Mutating a minibinder against large ribosomal subunit protein bL27

The target was large ribosomal subunit protein bL27.

Target sequence: MGRSRGGSGAKNGRDSNPKHLGVKKFGGETVKAGSIIVRQRGTKIHPGNNVMRAKDDSLFATVDGQVVFAEHKNRMTASVSPVKA

Starting binder sequence: GEFDIDIAILADGKVVVAVNSEDEEMSEDLREAVRRALAGVPASEVTPERVARIATDFFRARGLPVASVDVEIHEPPPPPVSHHFSLRFRLQ

Here is the predicted structure of the unmutated complex.
């Protein structure tokens, strides 16, 4: 007999974390100036070259380029390597 | 909903627009609308008031009334960024 499905999976809303937190652009990914790279609460990942911290502690690119994540002194840093012509 | 617009002005006059919200599609649309509206505007004329009007018009055109706008001017950032301000929009 085929499948009978009376309901759909329900979203569980009990978790207080915003659904959109986390890394939004991975290492090597090409981004435009203004792209959000990381959404976070606090500065778990720190801004490096060509990356700024937004009002809500999200990180965004200030130039077009490729995302680079690097660890430095037990801190993760997100940078953008500029795109060459 | 709630939308944050961050504006960074670089020392060379380039203006960077970042938009953040739970609606990623509308955030990208708003970012592009602000970027386009600021194209050709000298960096010295890129003010929180101008950006507030651009974004308010964007929302109104989509039938989304704005309940409040909060503006923050951030401390002078390190070079090459010369100015940073943000606006927080709260919709009905």
């Amino acid at each position: 007999m085929g499948r009978s499905r009376g309901g759909s999976g329900a979203k569980n809303g009990r978790d207080s974390n915003p659904k959109h937190l986390g890394v939004k652009k991975f290492g090597g990914e090409t981004v435009k100036a203004g792209s959000i790279i990381v959404r976070q609460r606090g500065t778990k990942i720190h801004p490096g070259n060509n990356v700024m911290r937004a009002k809500d502690d999200s990180l965004f690119a200030t130039v077009d380029g490729q995302v680079v994540f690097a660890e430095h002194k037990n801190r993760m840093t997100a940078s953008v390597s500029p795109v060459k012509a | 909903g709630e939308f944050d617009i961050d504006i960074a002005i670089l020392a060379d006059g380039k203006v960077v627009v970042a938009v953040n919200s739970e609606d990623e599609e509308m955030s990208e649309d708003l970012r592009e609308a602000v970027r386009r509206a600021l194209a050709g505007v000298p960096a010295s004329e890129v003010t929180p008031e101008r950006v507030a009007r651009i974004a308010t018009d964007f929302f109104r055109a989509r039938g989304l009334p704005v309940a409040s706008v909060d503006v923050e001017i951030h401390e002078p950032p390190p070079p090459p960024v010369s100015h940073h301000f943000s606006l927080r929009f709260r919709l009905q």

Every structure here was predicted, and every binding outcome was computed from those structures rather than measured.

The Glu22Gln/Glu24Lys mutant underperformed the starting design in predicted binding. Binder Glu24, in the first helix, had hydrogen-bonded to target His20 and formed a salt bridge with target Lys24. Lysine kept neither contact, and placing a positive charge near another probably hurt. In the preceding loop, Gln22 only grazed target His20 and Arg39.

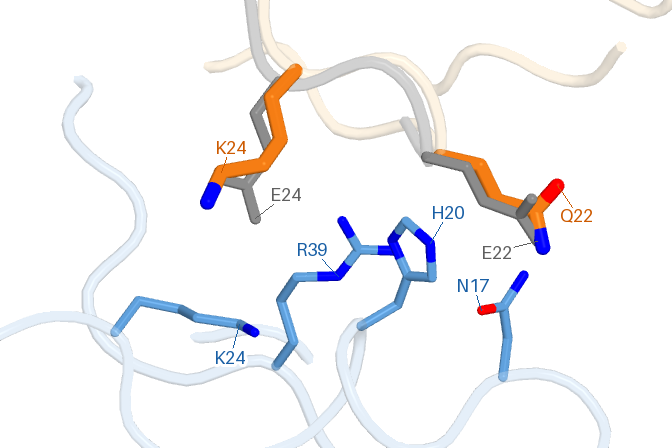
Glu24Lys and Glu22Gln, with old side chains in gray, new ones in orange, and target Asn17, His20, Lys24 and Arg39 in blue. Throughout, dashed lines are the polar contacts of just the one model drawn; the description keeps to bonds found in a majority of the models.

With Ala18Ile and Val81Gly, modelled target engagement fell far below the running best. On the binder's second strand, Ile18 kept alanine's contacts with target Gly34 and Phe60 and added Ile36, while loop residue 81 lost its packing on target Met52. Several neighboring contacts also disappeared, so crowding by isoleucine, the missing valine or both may have been responsible.

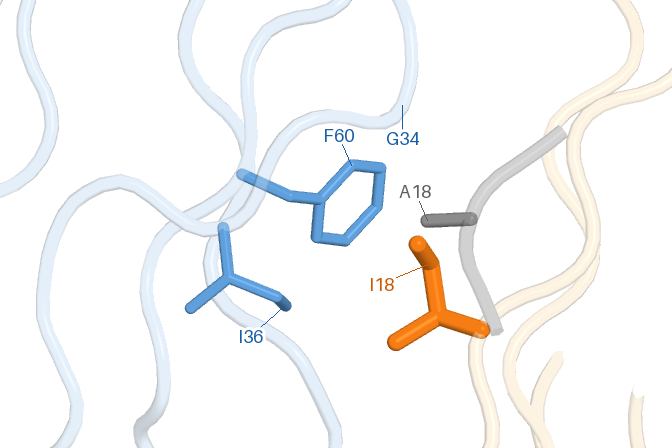
Ala18Ile beside target Gly34, Ile36 and Phe60.

Our calculations indicated that Gly1Ser with Glu22Asp favored complex formation, and this mutant became the running best. Binder position 1 made no lasting contact in either form. Unlike glutamate, Asp22 rested against target His20 and formed a salt bridge with target Arg39, suggesting that the shorter acid held its charge in a more useful place.

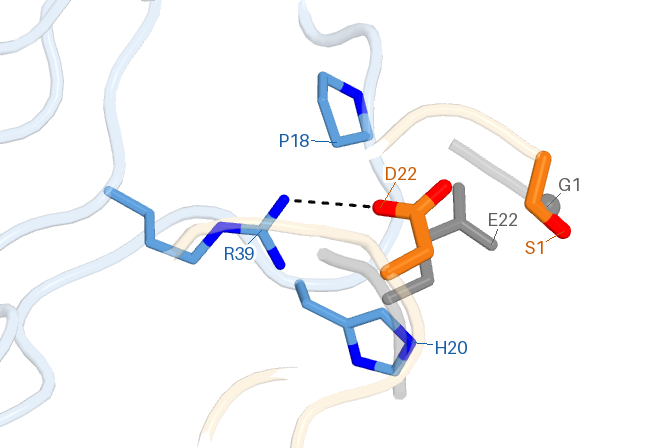
Glu22Asp and Gly1Ser, shown with target Pro18, His20 and Arg39.

The Ala18Leu/Asp22Tyr mutant's predicted binding fell far short of the running best. No reliable complex emerged, leaving its contacts unknown. Tyrosine removed the charge that had paired with target Arg39, and leucine may have been too large for alanine's place against target Gly34 and Phe60.

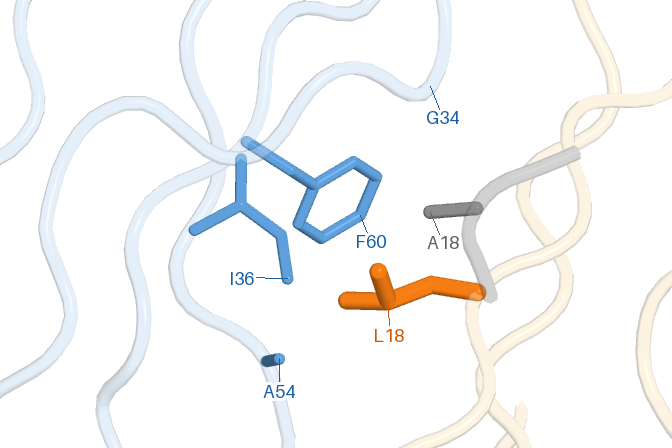
Ala18Leu with target Gly34, Ile36, Ala54 and Phe60.

Met26Leu and Glu72Asp left computed target engagement comparable to the running best and were not kept. Binder position 26, in the first helix, had no stable target contact before or after. On the third strand, Asp72 preserved the salt bridge to target Lys55, so either acid appeared to serve.

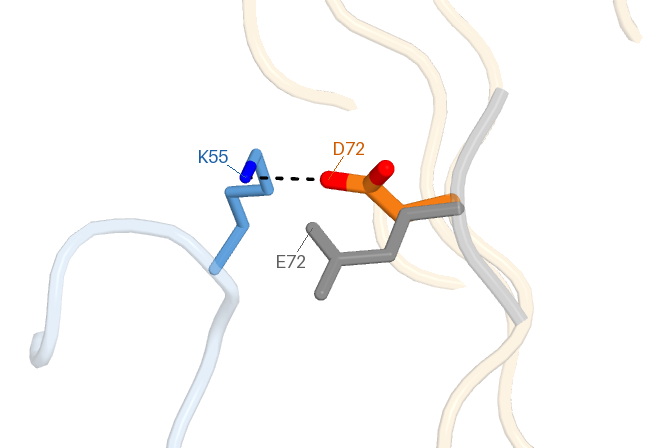
Glu72Asp beside target Lys55.

Calculations indicated that Asp22Glu with Glu72Ala disfavored complex formation. Binder residue 22 lost its contacts with target His20 and Arg39, while Ala72 could not pair with target Lys55, from which binder Arg88 also withdrew. The loss of either salt bridge could have contributed.

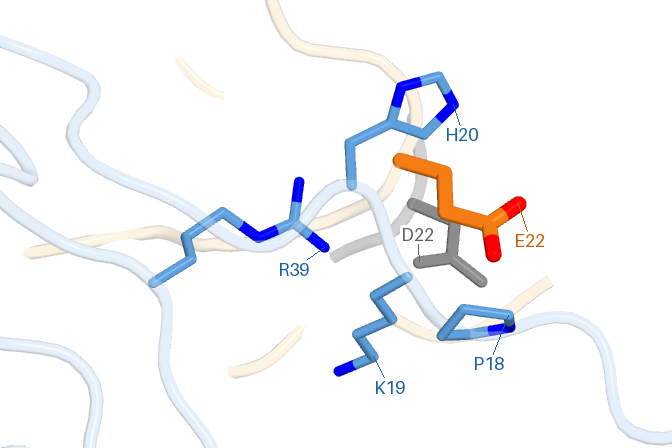
Asp22Glu with target Pro18, Lys19, His20 and Arg39.

The Asp4Thr/Asn20His mutant was predicted to bind far less well than the running best. Binder Asp4, on the first strand, had lain against target Lys55, though near the like charge of Asp56; threonine made no lasting contact. Binder Asn20, on the second strand, had hydrogen-bonded to target Arg39, Asp56 and Ser58. Histidine packed against target Ile36 and Asp56 but bonded only to Asp56. The two effects could not be separated.

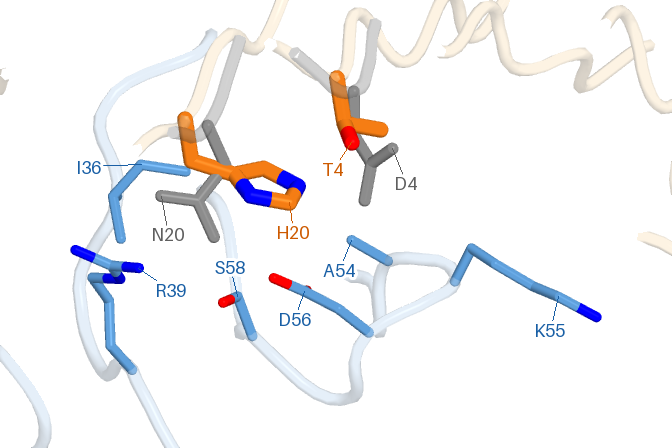
Asn20His and Asp4Thr with target Ile36, Arg39, Lys55, Asp56 and Ser58.

Val16His and Asn20Asp sharply reduced predicted target engagement, and the binder could not be placed with confidence. Its second-strand Val16 had nestled against target Ala33, Phe60 and Thr62, a largely nonpolar patch that probably suited histidine poorly. Aspartate may also have repelled target Asp56, to which asparagine had hydrogen-bonded.

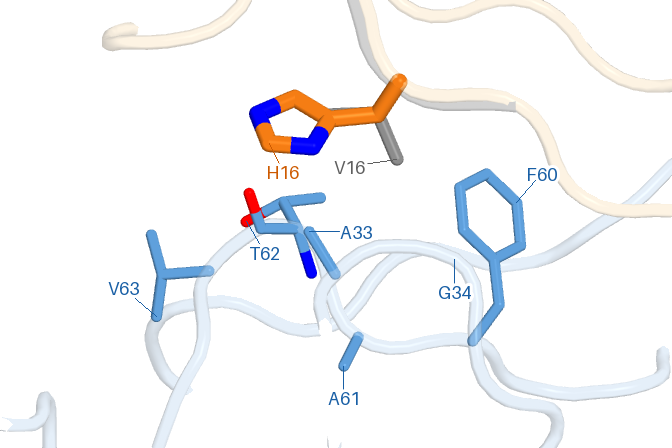
Val16His laid onto the earlier design's pose, near target Ala33, Phe60 and Thr62.

In our calculations, Leu10Phe with Glu72Leu disfavored complex formation. On the binder's first strand, Phe10 made fuller contact with target Thr62, but Leu72 merely brushed target Lys55. The added packing apparently did not make up for the lost salt bridge.

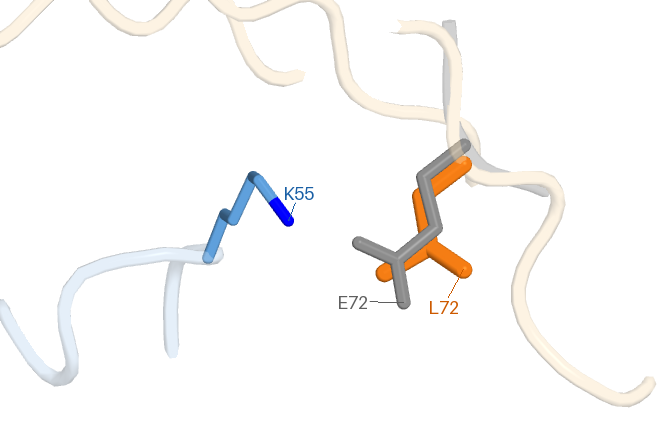
Glu72Leu beside target Lys55.

The Asn20Lys/Pro77Val mutant underperformed the running best in modelled binding. Binder Lys20 lay against target Ile36, Asp56 and Ser58 without asparagine's hydrogen bonds, and loop residue 77 lost touch with target Met52. The salt bridge from binder Asp22 to target Arg39 and the bond from binder Asp6 to the target backbone also vanished, suggesting a wider disturbance of polar contacts.

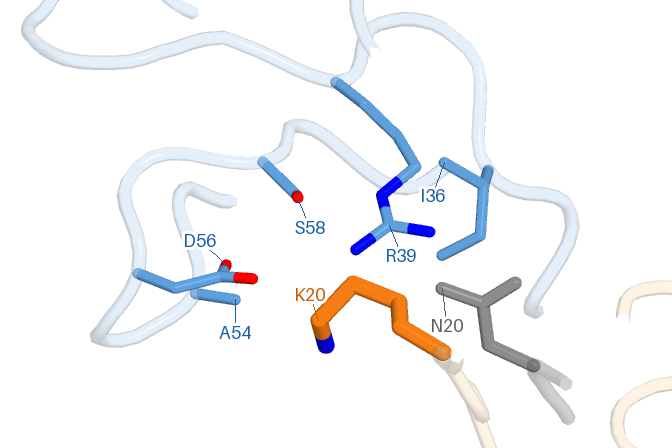
Asn20Lys with target Ile36, Arg39, Asp56 and Ser58.

The computed effect of Glu72Met and Arg88Phe was a large drop in target engagement. No dependable pose was found. Binder Glu72 and fourth-strand Arg88 had both contacted target Lys55, and the hydrophobic replacements may have left that lysine poorly accommodated.

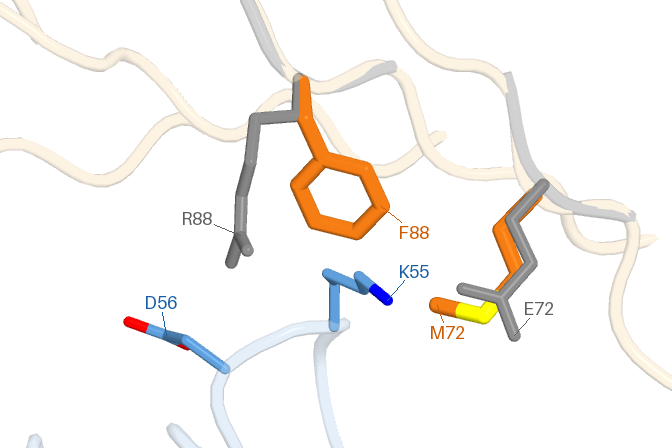
Arg88Phe and Glu72Met laid onto the earlier design's pose, near target Lys55 and Asp56.

Calculations indicated that Val16Phe with Glu72Asp strongly disfavored complex formation, leaving the binding geometry uncertain. Because Glu72Asp had been tolerated earlier, phenylalanine was the likelier cause. Its ring probably did not fit where valine had met target Ala33, Phe60 and Thr62.

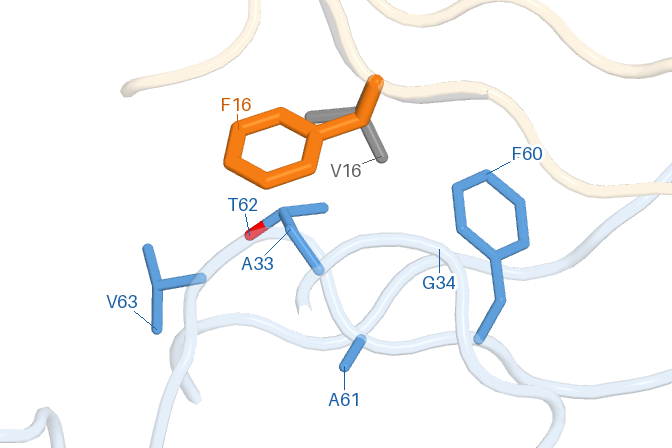
Val16Phe laid onto the earlier design's pose, near target Ala33, Phe60 and Thr62.

The Asp6Val/Arg31Tyr mutant trailed the running best by a wide margin in predicted binding and gave no trustworthy complex. Binder Asp6, on the first strand, had packed against target Ala54 and Phe60 and hydrogen-bonded to the Lys55 backbone, a bond valine's side chain cannot make. Binder Arg31, in the first helix, had only skimmed target Ala33 and Gly34, though tyrosine there could also have hurt.

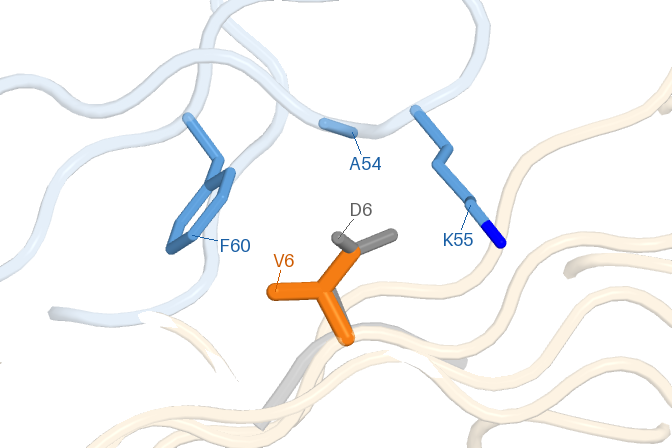
Asp6Val with target Ala54, Lys55 and Phe60.

With Asp6Val and Arg88Gln, modelled target engagement was greatly reduced. Binder Val6 still touched target Phe60 but lost Ala54 and the backbone hydrogen bond, while Gln88 lost contact with target Lys55. Both Asp6Val mutants thus pointed to a need for aspartate, although neither isolated it.

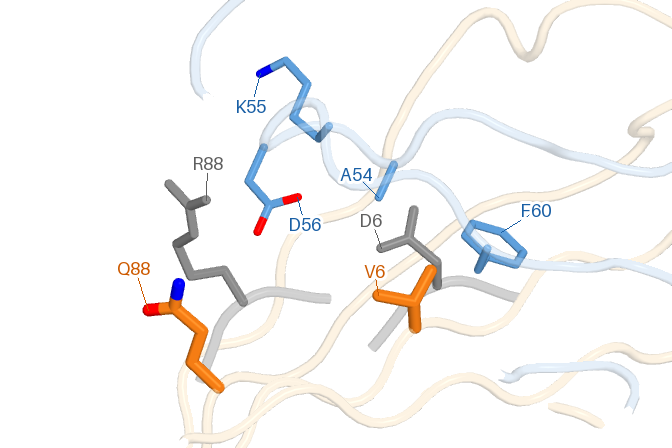
Asp6Val and Arg88Gln with target Ala54, Lys55, Asp56 and Phe60.

Our calculations indicated that Asn20Thr with Glu25Arg favored complex formation, and both were carried forward. Binder Thr20 gave up hydrogen bonds to target Arg39 and Ser58, kept the one to Asp56, and packed against Ile36 and Asp56. Histidine had made similar contacts, so contacts alone did not explain the gain; threonine's compact shape may have fitted better. Helix residue 25 had no stable contact in either form, but an indirect contribution remained possible.

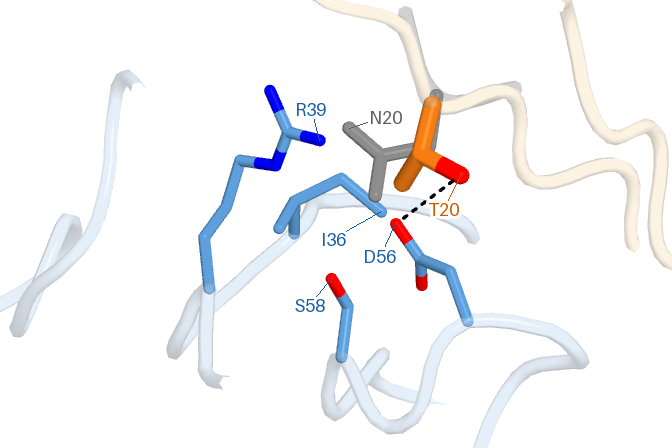
Asn20Thr with target Ile36, Arg39, Asp56 and Ser58.

The Ala8Asp/Val16Arg mutant greatly underperformed the new running best in predicted binding, with no reliable pose. Binder Ala8, on the first strand, had touched target Met52, and Val16 had covered the patch around target Phe60. Burying charges against these nonpolar surfaces was probably costly.

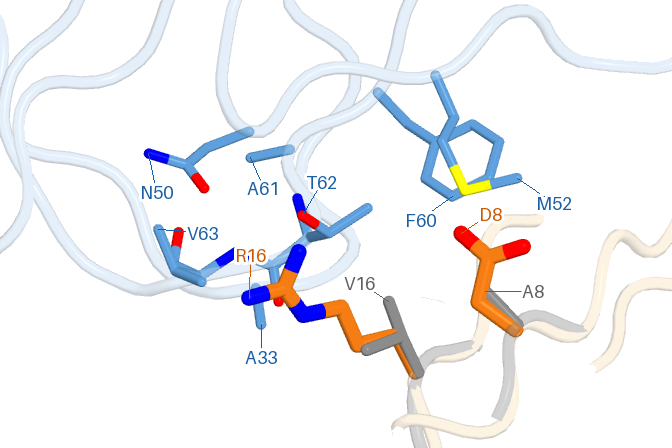
Val16Arg and Ala8Asp laid onto the earlier design's pose, near target Ala33, Met52, Phe60 and Thr62.

The best design overall carried Gly1Ser, Asn20Thr, Glu22Asp and Glu25Arg. Its interface was modelled with confidence, and its predicted binding was far better than that of the starting design.

Final binder sequence: SEFDIDIAILADGKVVVAVTSDDERMSEDLREAVRRALAGVPASEVTPERVARIATDFFRARGLPVASVDVEIHEPPPPPVSHHFSLRFRLQ

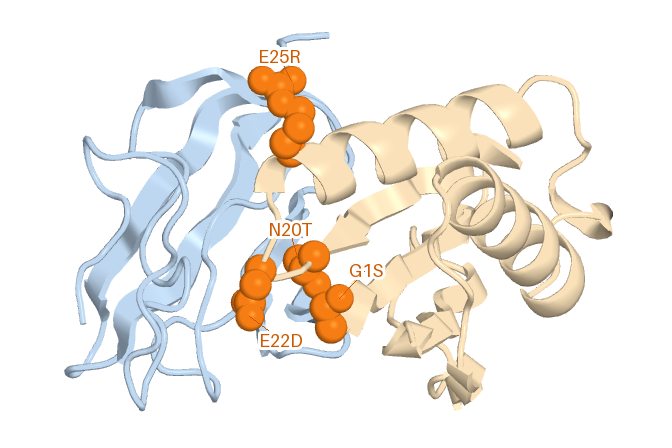
The final complex, with the target in pale blue, the binder in pale orange and the mutated side chains as orange spheres.

The predictions favored compact nonpolar binder residues on the target surface around Met52 and Phe60: Ala8, Val16 and Ala18, with Val81 and His84 also covering Met52. Around this core they favored polar partners: binder Asp6 for the target Lys55 backbone, an acid at binder position 72 for that lysine's side chain, and binder Glu24 for target Lys24. The best design also placed a small hydrogen-bonding residue, Thr20, against target Ile36 and Asp56, and a short acid at position 22. That aspartate had paired with target Arg39 earlier, though the final model showed a backbone hydrogen bond to target His20 instead.

Since mutations came in pairs, these preferences remained inferences. The predictions argued against extra bulk at binder positions 16 and 18, charge at 8 and 16, large or charged residues at 20, and removal of the acids at 6, 22, 24 and 72.